Side-chain changes in a minibinder against a cyanovirin-N domain protein

The starting design was a 69-residue minibinder that sat with three of its strands against a cyanovirin-N domain-containing protein from Hypocreales fungi. All structures here were computed, and every stated effect on binding came from a calculation on the modelled interface, with no experiment behind it.

Target sequence: MKRTTVLIVLIQGALAQIISTCKDFSFDAVTEVLSAECVPSNMVGYVTTALNLNDCFAYTGGQILARTNGNYGQSCEGCHLYIAPDPVYGYPKDTYWMNCTCRGQSAEVAVSLEDTAGSQWVTNQNGHLVC

Starting binder sequence: MKVSREDFIRVLRELGEGADKEEVLRRLGIDLSKVENAAFDKQESRYILIVKYEGRIFMFHAPKSEVEQ

In silico complex, binder last:
């Protein structure tokens, strides 16, 4: 029997993480749009892609968390991206963090764009940033 | 959490290049019994401390140029 399905799944799985498959990240803190160049599934070149992170995160209970169309930008400002280890899901593995000043908090609040605990949130799907 | 970025810079200046995560957290006055997870990253151009404290994730950051004057 052919093993084509197993090979296709392995290749696609290896390209899903944004930290390893995307480059030239740019973030607009006014519009909340993340831009990057990401490797498509066929492994040829890079695709220019953008994602409005308001479609991906909410602010509730003093924390930024994964939520479709959560509109965190209504409650948070001054957001910046940093690469740093993920102490919650993947230490010492680096991930992208979004760090913001948010309503009701004096310290800056952070969230990993990716979750490595067996489920990924912001990912690269065939060259496109999605959540 | 009442810890400021200025507190982070002050503590880094006091502890110097050999500081580790627990020393930084203690000197900041963060109650370690309420810390669920933390990472302290000494990068080429900056220090980053990420703390999960009582279910919320906070980040402290400072350029090395502000710390190592």

The binder's third strand paired with the target through backbone hydrogen bonds, from Ile57 to target Ala110 and from Met59 to target Glu108. Its second strand laid Ile48 and Ile50 over a largely nonpolar surface formed by the target's Tyr82, Ala84, Pro87 and Trp97, while its first strand ran beside the target loop bearing Pro87, Val88 and Tyr91. Each variant was compared with the parent sequence, meaning the best design up to that point.

Ala39Val, in the binder's first strand, was computed to be strongly unfavorable. The alanine had rested against the target's Pro87 and Tyr91, but with valine the complex could not be modelled reliably. Crowding by the branched side chain was one possibility, though there were no trustworthy contacts to check it against.

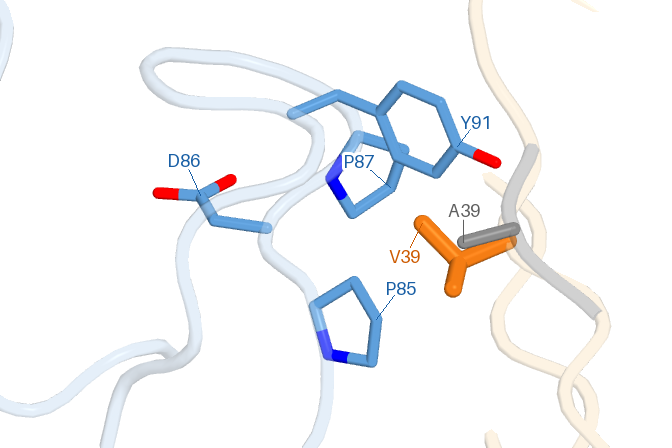
Ala39Val, laid onto the parent's pose near target Pro85, Asp86, Pro87 and Tyr91, with the old side chain in gray, the new one in orange and target residues in blue. These views use one predicted model apiece and draw its polar contacts as dashes; a bond that most other predictions lack is treated as absent in the text.

With Met59Leu, in the third strand, the modelled interface deteriorated sharply. Methionine had reached among the target's Tyr82, Trp97, Asn99 and Ala110, whereas the leucine variant found no dependable placement. Leucine is similarly hydrophobic but shorter and branched, which suggested that shape mattered at this site.

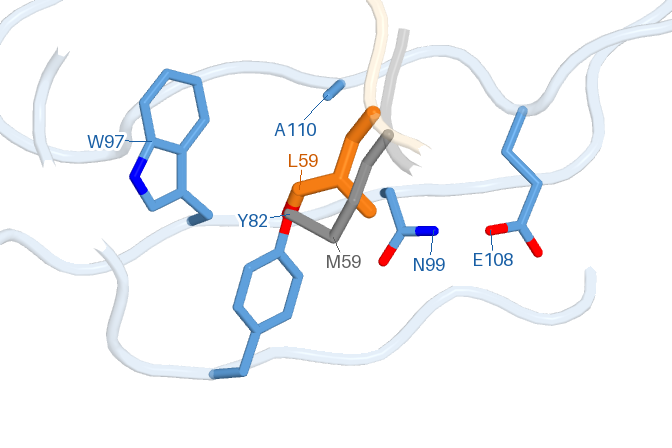
Met59Leu with target Tyr82, Trp97, Asn99, Glu108 and Ala110.

Ile57Phe, on the same strand, outperformed the starting design in silico. Phenylalanine kept isoleucine's contacts with target Trp97 and Ala110, including the backbone hydrogen bond, and extended to Pro87 and Val88. The ring seemed to bridge the nonpolar surface between the target's strands and its loop. That apparently outweighed the loss of binder Asn37's hydrogen bond to the Pro87 backbone and of binder Lys52's contact with Val88. This variant became the parent sequence.

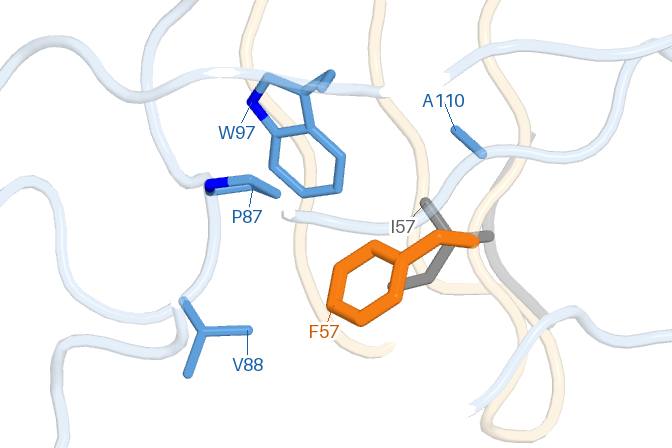
Ile57Phe with target Pro87, Val88, Trp97 and Ala110.

Next door, Phe58Trp was expected to reduce affinity. Phenylalanine lay against the target's Ala107 and Val109. Tryptophan retained both and added Gln105 and Glu108, while binder Met1 picked up Ala107. The added contacts were with polar residues, perhaps poor partners for a large ring, but the contacts alone did not account for the decline.

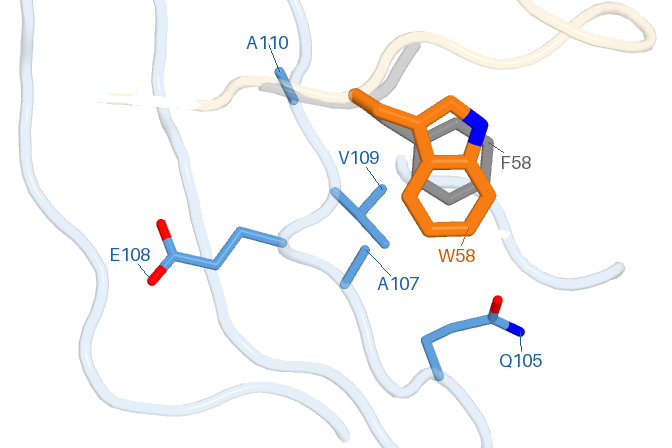
Phe58Trp with target Gln105, Ala107, Glu108, Val109 and Ala110.

Phe60Met left predicted binding essentially unchanged. The binder's phenylalanine had leaned on target Ala107, and methionine made no consistent contact with the target, so that interaction probably contributed little. The parent sequence kept Phe60.

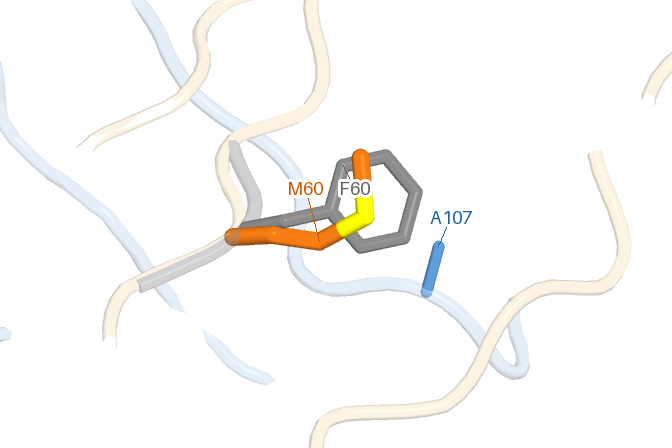
Phe60Met beside target Ala107.

Enlarging the ring at binder position 57 with Phe57Trp was computed to be neutral. Tryptophan met the same target residues, Pro87, Val88, Trp97 and Ala110, and preserved the backbone pairing. Elsewhere in the binder, Met1 gained contact with Ala107 and Arg56 hydrogen-bonded to the backbone of target Gly61, but Ile50 lost Pro87. Either ring seemed able to span the patch, and phenylalanine stayed.

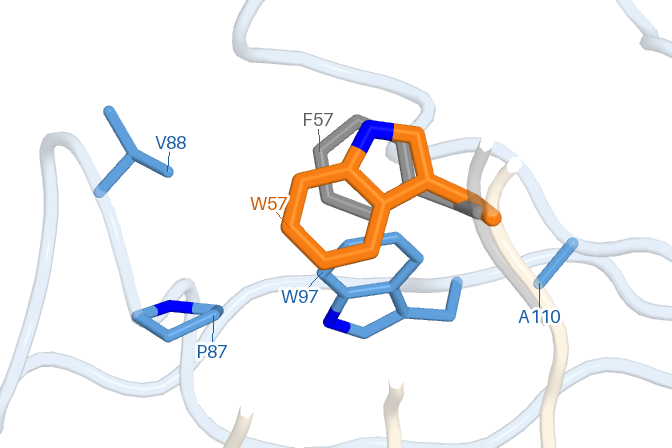
Phe57Trp with target Pro87, Val88, Trp97 and Ala110.

Ile48His, in the second strand, underperformed badly in silico. Histidine still touched the target's Tyr82 and Ala84, as isoleucine had, but it put a polar ring on a hydrophobic surface, where shielding its nitrogens from water was probably costly. Binder Phe57 also lost target Val88. Two other shifts, binder Phe58 reaching Gln105 and binder Asp41 parting from the like-charged Asp94, did not compensate.

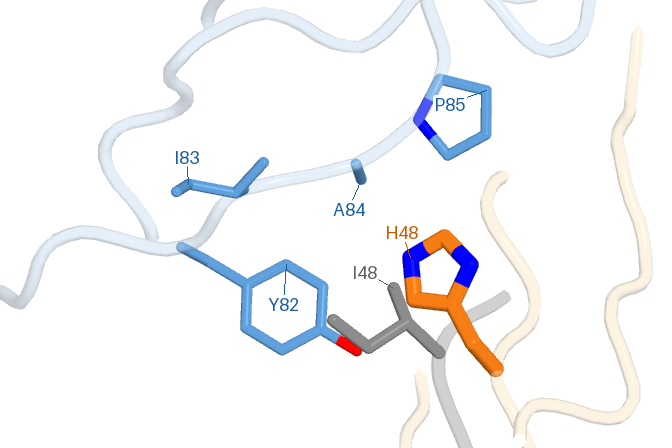
Ile48His with target Tyr82, Ile83, Ala84 and Pro85.

Met59Phe was computed to be unfavorable. The ring reproduced methionine's contacts with target Tyr82, Trp97, Asn99 and Ala110 and kept the backbone bond to Glu108, so no missing partner explained the result. Taken with leucine, it suggested that a slender, flexible side chain fitted here better than a branched or rigid one.

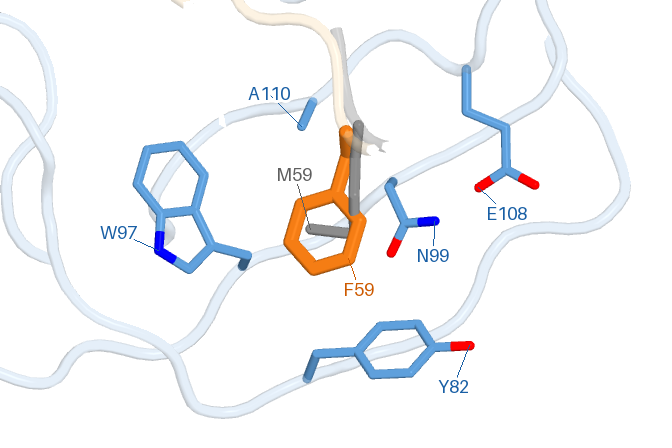
Met59Phe with target Tyr82, Trp97, Asn99, Glu108 and Ala110.

Ala38Leu, in the first strand, made no appreciable difference to the modelled interface. Both side chains only grazed target Pro87, so the extra bulk found little to cover. Binder Met1 formed additional backbone hydrogen bonds along the target loop from Gln105 to Ala107, without a net benefit, and the mutation was not kept.

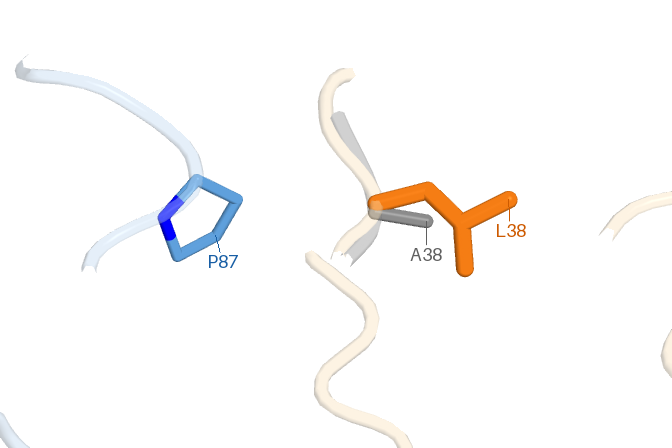
Ala38Leu beside target Pro87.

Near the binder's N-terminus, Val3Ile performed on a par with the parent sequence in silico. Valine had skimmed target Ser106 and Ala107, and isoleucine skimmed only Ala107, which binder Met1 now also touched. The position was probably too peripheral for one more carbon to matter, and valine remained.

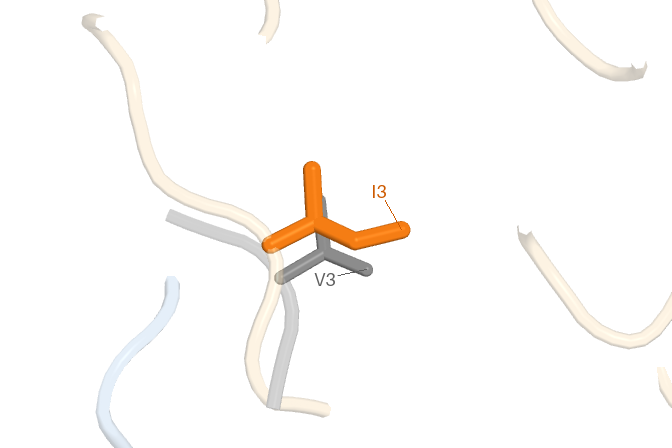
Val3Ile, with no target residue close enough to be drawn.

Gln43Lys, in a binder loop, was expected to leave affinity about the same. Glutamine's hydrogen bond to the backbone of target Ile83 gave way to a salt bridge between lysine and target Asp94. This looked like an even trade, plausible because water competes for both kinds of interaction. Gln43 was retained.

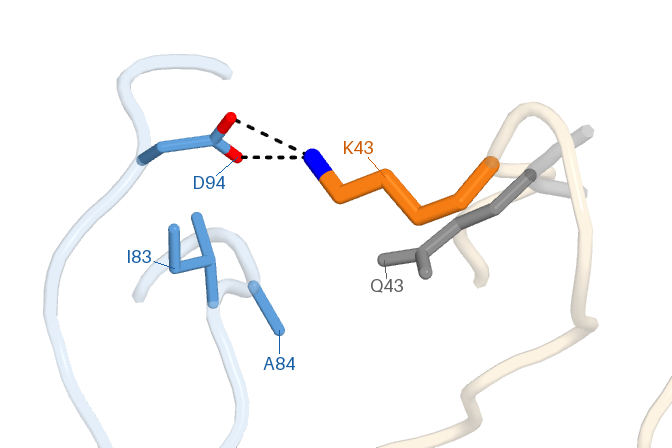
Gln43Lys with target Ile83, Ala84 and Asp94.

The modelled interface deteriorated greatly with Arg56Glu, in the third strand. Arginine had lain along target Gly62 and Gln63, and glutamate touched only Gln63. Binder Phe57 lost Val88, Met59 lost Ala110, and Asp41 again moved away from Asp94. A negative charge here may have unsettled the strand, although no direct repulsion appeared among the glutamate's contacts.

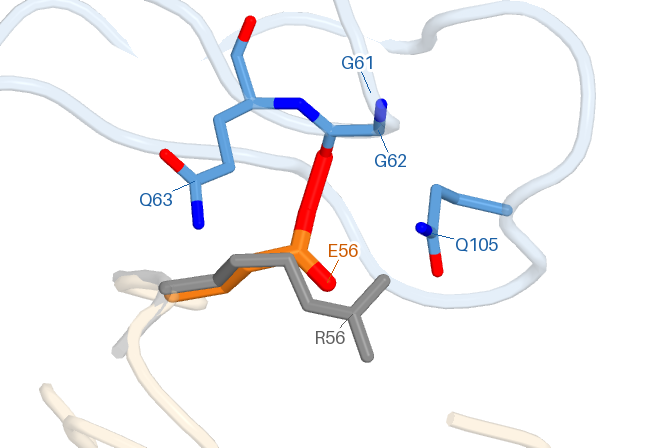
Arg56Glu with target Gly61, Gly62, Gln63 and Gln105.

Arg56Ala, at the same position, was expected to enhance affinity. Like glutamate, alanine touched only target Gln63, and binder Met59 lost Ala110, so those changes were unlikely to explain the glutamate result. This time Phe57 held on to Val88. Binder Met1 gained backbone hydrogen bonds along target Gln105 to Ala107, though these had brought no benefit with Ala38Leu. The simplest inference was that a small, uncharged residue sat here more easily than a long, charged one. This variant became the parent sequence.

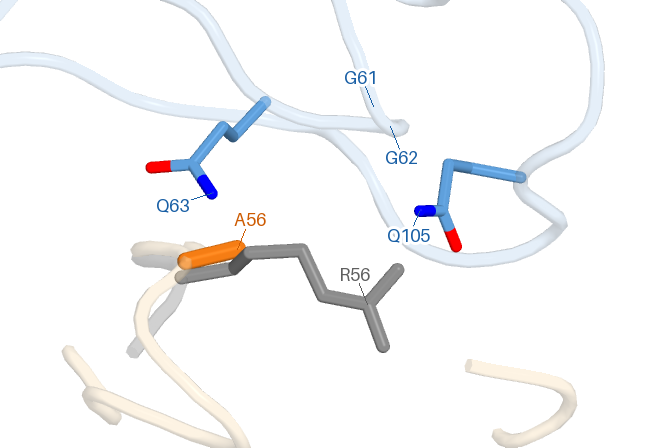
Arg56Ala with target Gly61, Gly62, Gln63 and Gln105.

Ala39Val, repeated on a parent sequence now carrying Ala56 and Phe57, was computed to be neutral. Valine kept alanine's contacts with target Pro87 and Tyr91 and added Pro85, while binder Met59 regained Ala110. Valine could evidently fit, so its earlier result was not simply a lack of room. The revised interface may have been more tolerant, but valine offered no advantage and was not adopted.

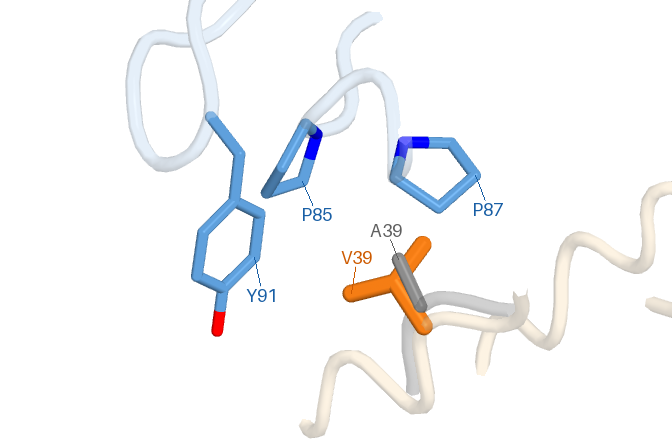
Ala39Val with target Pro85, Pro87 and Tyr91.

Asn37Ala, in the first strand, had no real effect on predicted binding. Alanine touched target Pro87 and Val88 just as asparagine did. The amide had already lost its hydrogen bond to Pro87 when Phe57 arrived, which probably made it dispensable. The parent sequence kept Asn37.

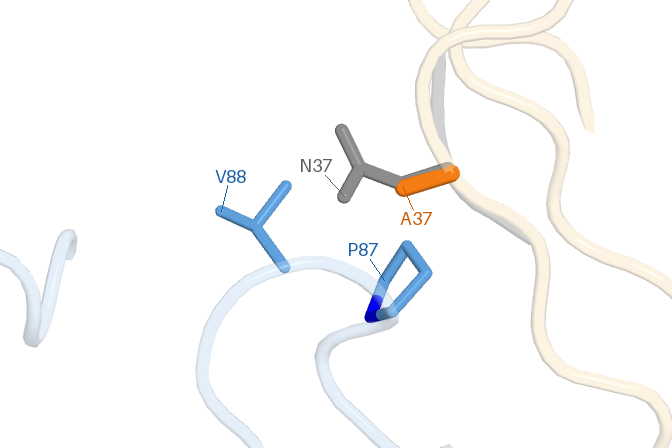
Asn37Ala with target Pro87 and Val88.

Met59Gln underperformed severely in silico. Methionine had been nestled against the target's Tyr82, Trp97 and Asn99, and with glutamine no credible complex emerged. Glutamine is unbranched up to its amide and similar in length, so the site appeared to need nonpolar character as well as methionine's shape.

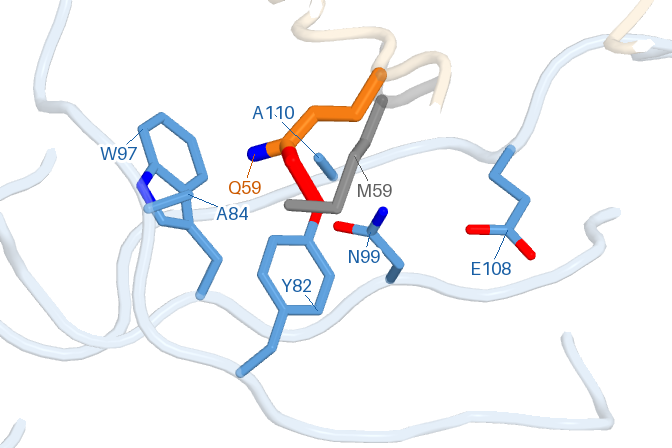
Met59Gln with target Tyr82, Ala84, Trp97, Asn99, Glu108 and Ala110.

The best design overall carried Arg56Ala and Ile57Phe. It far outperformed the starting design in silico, and its interface was predicted with confidence.

Final binder sequence: MKVSREDFIRVLRELGEGADKEEVLRRLGIDLSKVENAAFDKQESRYILIVKYEGAFFMFHAPKSEVEQ

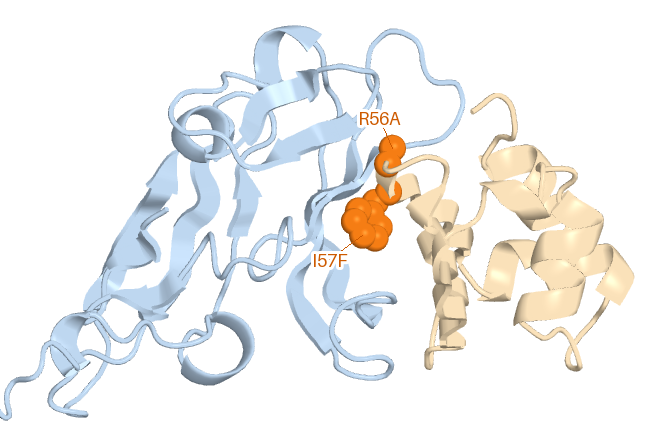
The final complex, with the target in pale blue, the binder in pale orange and the side chains changed by Arg56Ala and Ile57Phe as orange spheres.

For this target, the predictions favored a binder strand paired with the backbone of target Glu108 and Ala110, carrying well-fitted nonpolar side chains. On the binder, they favored an aromatic ring at position 57 to span target Trp97, Pro87 and Val88, methionine at 59 against Tyr82 and Trp97, and hydrophobic isoleucine at 48 over Tyr82 and Ala84. Small, neutral alanine was preferred at 56, and phenylalanine sufficed at 58. They disfavored glutamate at 56, histidine at 48, tryptophan at 58, and branched, aromatic or polar replacements at 59. Binder positions 3, 37, 38, 43 and 60 tolerated the mutations tried, while alanine was the safer choice at 39.